The target was a protein containing a DUF718 domain, and the sequence used here may cover only one domain of it. The binder was an 81-residue minibinder built around three helices.

Target sequence: MWSSKRASSPAAASSPTEVEPAAPDTARQRNPGRRIAQIVKLKPEFIDKYKEVHANVWPEVLKQIKECNIVDYSIWHEPDSRILFATFKYVGYDWAGDMEKMKENPKVREWWAMTDGWQESVVPGAVSSEVGKPSWWKPVEEVFFTP

Starting binder: QRLTLEEFQEAMMQAMGAMLGSLMALYLRRAARRGEPMTEEDEEEMEEHLEETAEDMQQNPEYYMQQFAQYYLQQQRQRQQ

This is the structural model for those sequences.
Amino acid sequence: MWSSKRASSPAAASSPTEVEPAAPDTARQRNPGRRIAQIVKLKPEFIDKYKEVHANVWPEVLKQIKECNIVDYSIWHEPDSRILFATFKYVGYDWAGDMEKMKENPKVREWWAMTDGWQESVVPGAVSSEVGKPSWWKPVEEVFFTP
Amino acid sequence: QRLTLEEFQEAMMQAMGAMLGSLMALYLRRAARRGEPMTEEDEEEMEEHLEETAEDMQQNPEYYMQQFAQYYLQQQRQRQQ
Repeated sequence: MWSSKRASSPAAASSPTEVEPAAPDTARQRNPGRRIAQIVKLKPEFIDKYKEVHANVWPEVLKQIKECNIVDYSIWHEPDSRILFATFKYVGYDWAGDMEKMKENPKVREWWAMTDGWQESVVPGAVSSEVGKPSWWKPVEEVFFTP
Repeated sequence: QRLTLEEFQEAMMQAMGAMLGSLMALYLRRAARRGEPMTEEDEEEMEEHLEETAEDMQQNPEYYMQQFAQYYLQQQRQRQQ
């Protein structure tokens, strides 16, 4: 399950971290992947169907997620607010290329068309996962992490 | 593993070259499926993707330096095989 959008804000070029550009002598820093969190709403009449299809995600979709350097992908459902929370780690270096590879896979597009129909985006102007600008899933800010 | 400054520069150039090549190949395949050459719209989309990557690097510089180093070391292993 994946939006074709980057987790960071695409429009306003906001800077949620104040990290200075790394100098060469910081090569010993540890950053084993970038954590991403996103939300969308799930239409209540599709809760059972959503759970059913995610109990047996299509192998072609799972393969594409892995090939696009996405690991630890999980989706959480809070039924009272009807929010789906997706989290994953991105471990690649070619963000734009990886997102385009997701979109170029016809099985991924078919999967997105199905799941988009069960969801409501909370991003103003969002059309679909395939169109992807603005993002279908809303990226949310990480405010705390401990390893 | 630690890289020298020159190795970091080489890693970045290699990774950026691979990113551009991969993106070009994707858009060429897309154009071929349409039965037509790449359009100005395709080129504009590619430029937007490159700008998104550049912005992401600015906001996550530590992450990308680590990824470029990993890519470089992987490429060095492949050259020795």

The site centred on the target's loop from V91 to D94 and the helix after it, which runs through W95 and A96 to the charged E100, K101 and E104. The target's R34, Y90 and K133 lay nearby. Every structure and binding effect described here was computed, and none was measured. Each trial changed the incumbent, the best design up to that point, and was compared with it.

## Trial 1: T53->N

From what the model said, T53->N likely enhanced binding. On the binder's second helix, threonine had only grazed the target's A96. In a shifted pose, asparagine packed against A96 and hydrogen-bonded to the target's D94 and the backbone of W95 and A96. The binder's E52 also gained contacts with W95 and A96. An amide can both donate and accept hydrogen bonds, which probably suited the start of this target helix. N53 was kept.

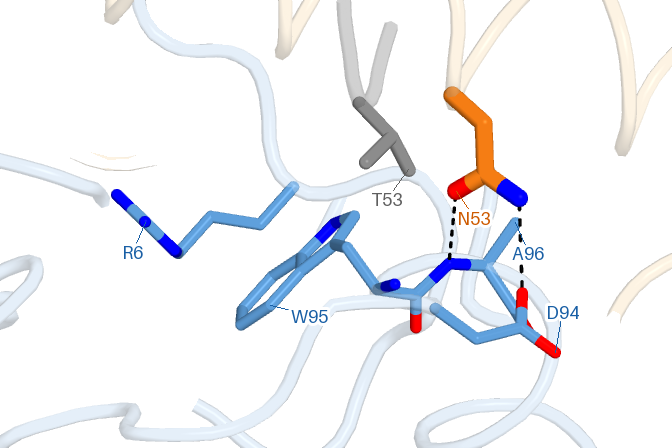
T53->N beside the target's D94, W95 and A96, with the old side chain gray, the new one orange and target residues blue. Throughout, dashed lines are the polar contacts of just the one model drawn; some don't hold up in repeat predictions, and the text doesn't count them.

## Trial 2: R2->P

The R2->P variant was predicted to perform on par with the incumbent. The pose moved, but neither residue made steady target contact from this loop at the binder's N-terminus. R2 stayed.

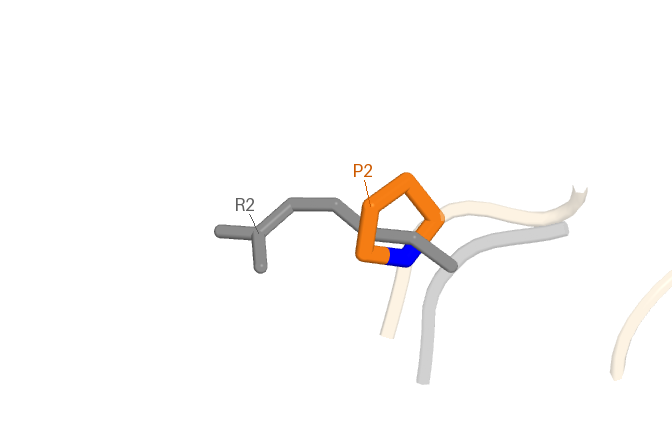
R2->P, with the old binder overlaid on the new pose and no target residue close enough to draw.

## Trial 3: M19->F

M19->F produced looser predicted binding. Methionine, on the binder's first helix, had rested against the target's Y93 and D94. The variant could not be placed with confidence, so its contacts were unknown. A rigid ring may have fitted poorly where a flexible chain could adapt. M19 remained.

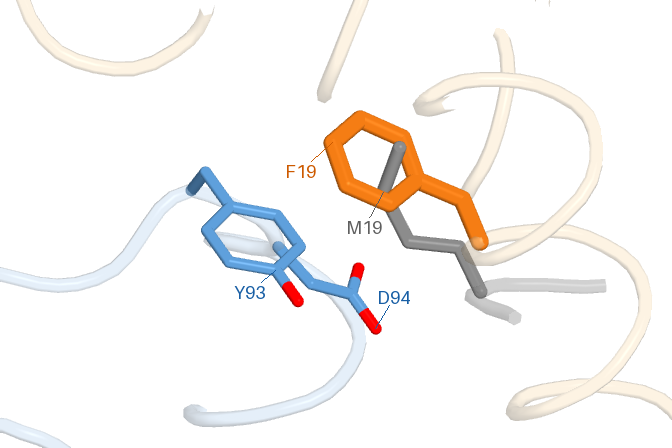
M19->F near the target's Y93 and D94.

## Trial 4: E48->S

Per the model, binding moved neither up nor down after E48->S. On the second helix, a salt bridge to the target's K133 became a hydrogen bond to the same lysine. The pose shifted, and the binder's H49 stopped packing against the target's E100. A negative charge seemed dispensable here, but the incumbent kept E48.

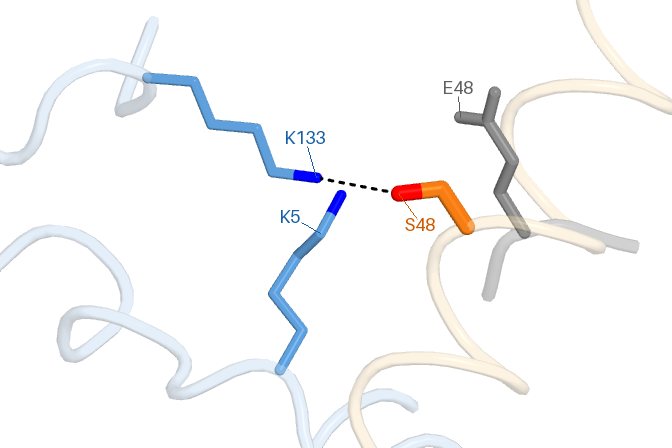
E48->S with the target's K5 and K133.

## Trial 5: E62->D

The model suggested that E62->D had no real effect on binding. Shortening this acid on the third helix came with a change of pose, but neither version engaged the target consistently. The swap was left behind.

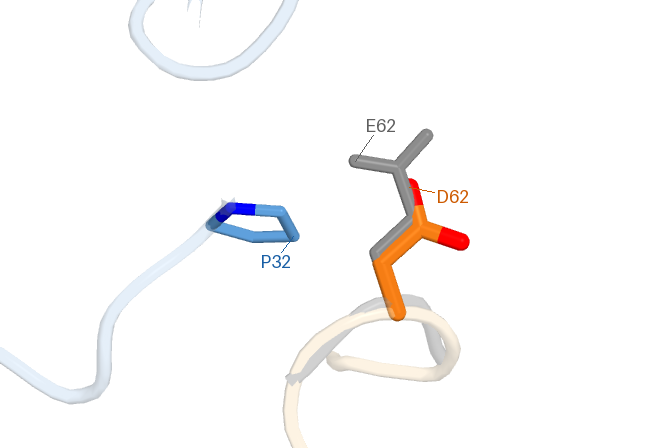
E62->D near the target's P32, with the old binder overlaid on the new pose.

## Trial 6: Y64->L

The Y64->L variant performed far worse than the incumbent in the predictions. The binder's tyrosine, on the third helix, had packed against the target's Y93, and with leucine the model found no reliable arrangement. A broad aromatic face probably supported Y93 in a way that a smaller, branched side chain could not. Y64 stayed.

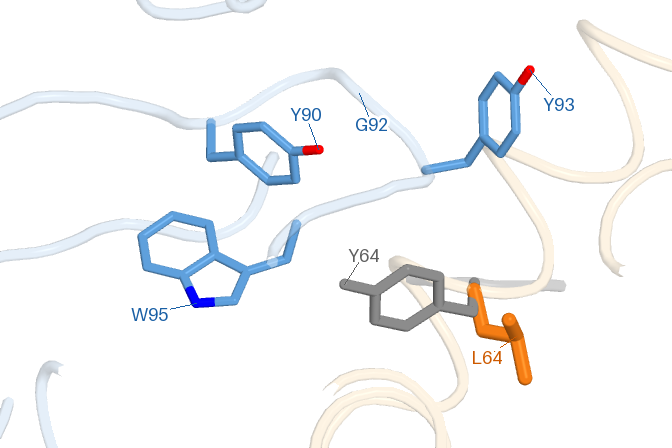
Y64->L overlaid on the earlier design's pose, with the target's Y90, G92, Y93 and W95.

## Trial 7: H49->L

H49->L produced tighter predicted binding and was carried forward. Histidine, on the second helix, had lain against the target's A96 and E100 and hydrogen-bonded to E100. Leucine kept the packing without the bond, suggesting that a nonpolar fit against the alanine and the glutamate's carbon chain mattered more.

As the pose adjusted, the binder's N53 gained packing against the target's D94. The binder's A15 and F68 lost touch with the target's Y93, and its Q67 lost a hydrogen bond to the target's N31.

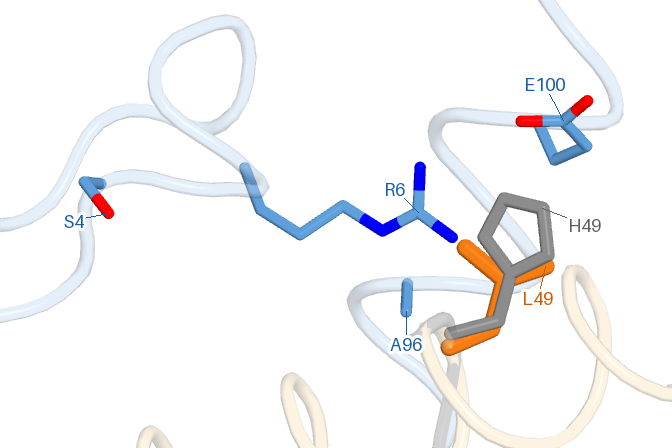
H49->L beside the target's A96 and E100.

## Trial 8: E52->Y

Modelled binding moved downward after E52->Y. Glutamate, on the second helix, had packed against the target's A96, whereas tyrosine leaned on W95 in an altered pose. The binder's A15 and F68 returned to the target's Y93, but its A18, R30 and N53 lost packing against the target's Y93, E100 and D94, respectively. Accommodating the ring may have cost more than it offered. E52 was retained.

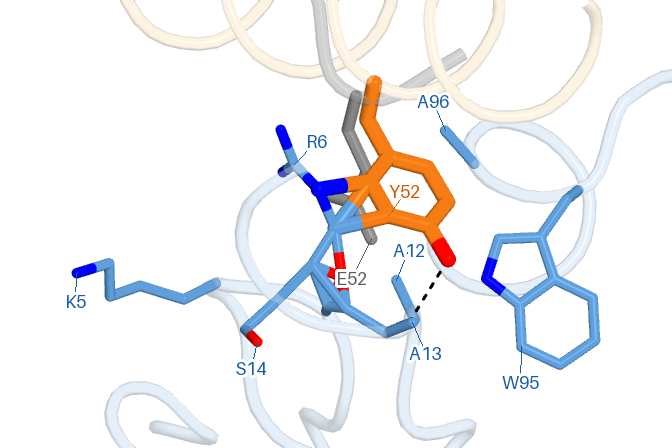
E52->Y near the target's W95 and A96, with the old binder overlaid on the new pose.

## Trial 9: N60->Y

According to the model, N60->Y likely strengthened binding. From the loop between the binder's second and third helices, asparagine had touched and hydrogen-bonded to the target's R34. Tyrosine only packed against it, but aromatic rings pair well with arginine's flat, charged end, which may explain the gain. The binder's A15 and F68 regained the target's Y93, while N53 lost its packing on the target's D94. Y60 joined the incumbent.

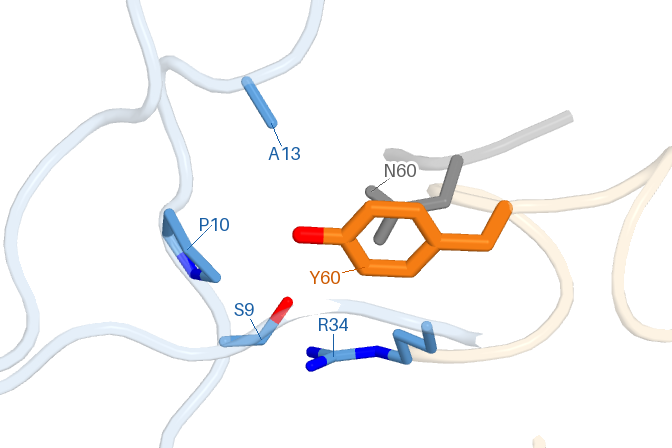
N60->Y beside the target's R34.

## Trial 10: S22->V

The S22->V variant was predicted to perform far worse than the incumbent. Serine, on the first helix, had hydrogen-bonded to the target's K101, and the valine variant had no dependable pose. Valine cannot make that side-chain bond, and its branched bulk may also have crowded the interface. S22 stayed.

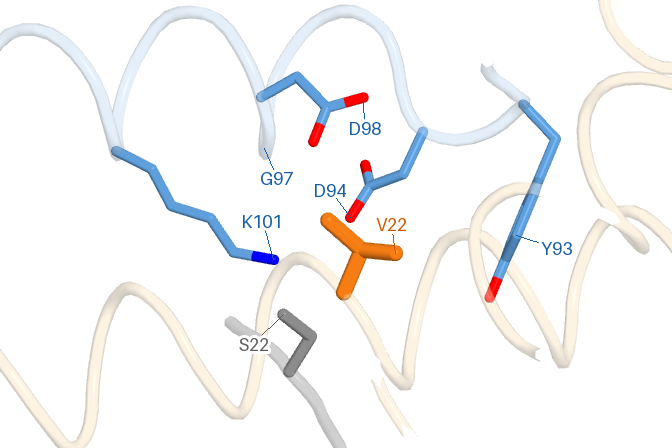
S22->V overlaid on the earlier design's pose, with the target's D94, G97, D98 and K101.

## Trial 11: L28->Q + Y63->F

Together, L28->Q + Y63->F gave tighter predicted binding, and both were kept. Position 28, on the first helix, had no steady target contact before or after. On the third helix, the binder's Y63 had packed against the target's G33, R34, Y90 and V91 and hydrogen-bonded to the backbone of Y90 and G92.

Phenylalanine gave up those bonds and the V91 contact, held the other packing and reached the target's N31, to which the binder's Q67 again hydrogen-bonded. The hydroxyl appeared unnecessary, but neither swap was tried alone, so neither could take the credit.

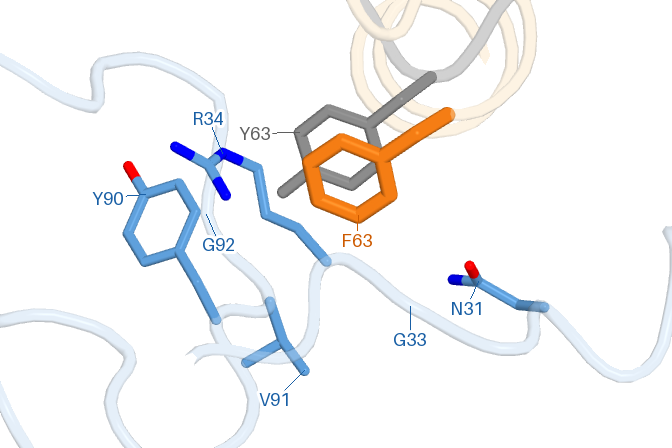
Y63->F with the target's N31, G33, R34, Y90, V91 and G92.

## Trial 12: N53->Y

Per the model, binding fell sharply after N53->Y. Asparagine's hydrogen bonds to the target's D94, W95 and A96 gave way to a bond to the Y93 backbone and packing against D94. The pose shifted: the binder's Q66 reached the target's P32, but its M19, L49 and E52 lost packing against the target's Y93, A96 and W95, respectively. Threonine had apparently offered too little here, and tyrosine was probably too large. N53 remained.

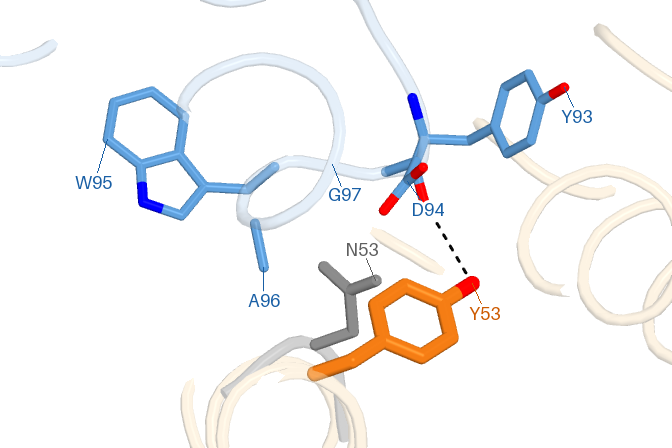
N53->Y beside the target's Y93, D94, W95 and A96.

## Trial 13: G17->Q

G17->Q likely left binding unchanged, the model indicated. Neither residue engaged the target steadily from this spot on the first helix. The binder's Q67 lost its hydrogen bond to the target's N31 at no evident cost. The swap was not adopted.

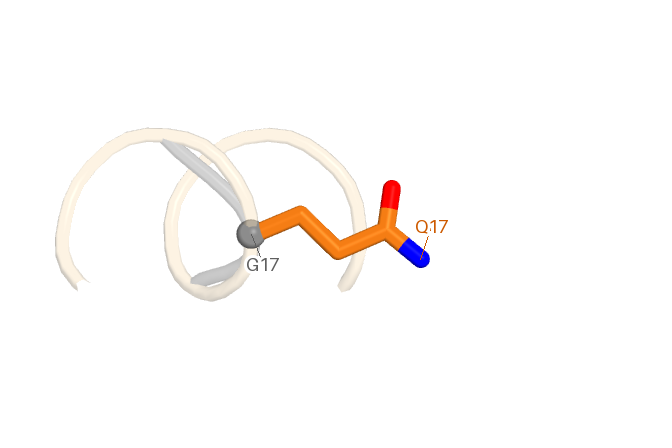
G17->Q, with the old binder overlaid on the new pose and no target residue within drawing range.

## Trial 14: R30->S

The R30->S variant did far worse than the incumbent in the predictions. From the first helix, arginine had packed against the target's E100 and E104 and formed salt bridges with them. Serine made no lasting contact, and the pose moved. This acidic patch seemed to need arginine's reach and positive charge, so R30 stayed.

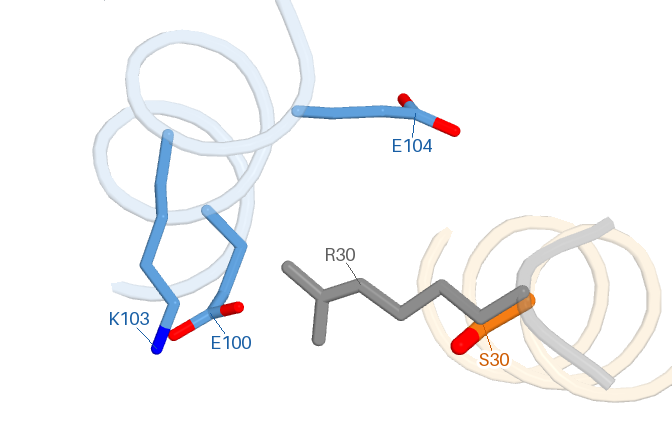
R30->S with the target's E100, K103 and E104.

## Trial 15: Y71->D

Y71->D produced looser modelled binding. Aspartate still touched the target's Y93 from the third helix, as tyrosine had, but a small charged group was probably a poor partner for that ring. In the shifted pose, the binder's Q67 lost its Y93 packing and its bond to the target's N31, and the binder's L26 left the target's E104. Y71 was retained.

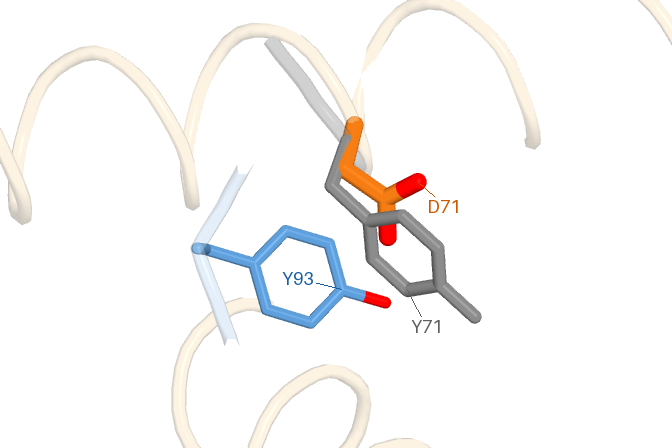
Y71->D beside the target's Y93, with the old binder overlaid on the new pose.

## Trial 16: L26->K

Predicted binding moved downward after L26->K. Like leucine, lysine packed against the target's E100 and E104 from the first helix, and it added a salt bridge to E100. However, the pose changed, the binder's R30 lost its packing on those glutamates, and Q67 lost its bond to the target's N31. The lysine may have competed with R30, one helical turn away. L26 stayed.

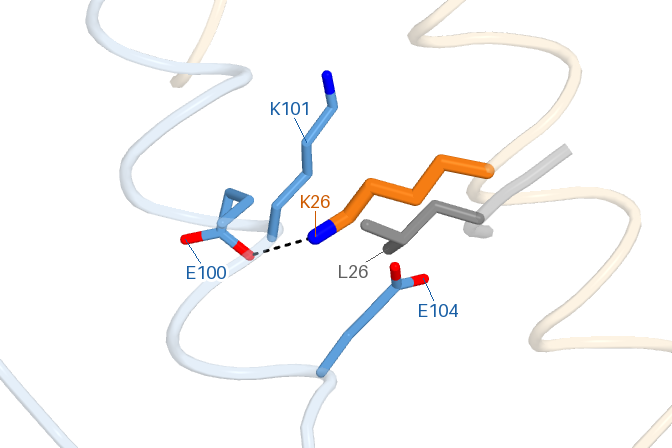
L26->K with the target's E100, K101 and E104.

## What this target wants

The best design came from trial 11 and carried L28->Q + H49->L + T53->N + N60->Y + Y63->F. It was predicted to bind far better than the starting binder, with a confidently modelled interface.

Final binder: QRLTLEEFQEAMMQAMGAMLGSLMALYQRRAARRGEPMTEEDEEEMEELLEENAEDMQQYPEFYMQQFAQYYLQQQRQRQQ

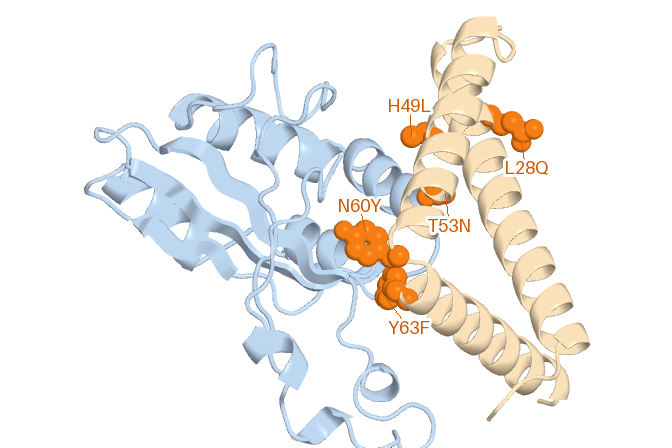
The final complex, with the target pale blue, the binder pale orange and side chains that differ from the start as orange spheres.

The predictions favored surrounding the target's Y93 with the binder's aromatic Y64 and Y71 and flexible M19, joined by A15, A18, Q67 and F68. At the start of the target's helix, they favored a compact amide at binder position 53 for hydrogen bonding, with leucine at 49 against the target's A96 and E100. Near the target's R34, they favored aromatic rings at binder positions 60 and 63, alongside a salt bridge from the binder's D56, which was never varied.

Farther along the target's helix, the modelled preference was for the binder's small, polar S22 facing K101, and for its nonpolar L26 and long, positive R30 facing E100 and E104. The swaps at binder positions 2, 17, 48 and 62 made little predicted difference.

The predictions argued against rings at binder positions 19, 52 and 53, valine at 22, lysine at 26, a short neutral residue at 30, and giving up the rings at 64 or 71. Overall, they favored side chains that fitted without disturbing their neighbours, even at the price of a hydrogen bond.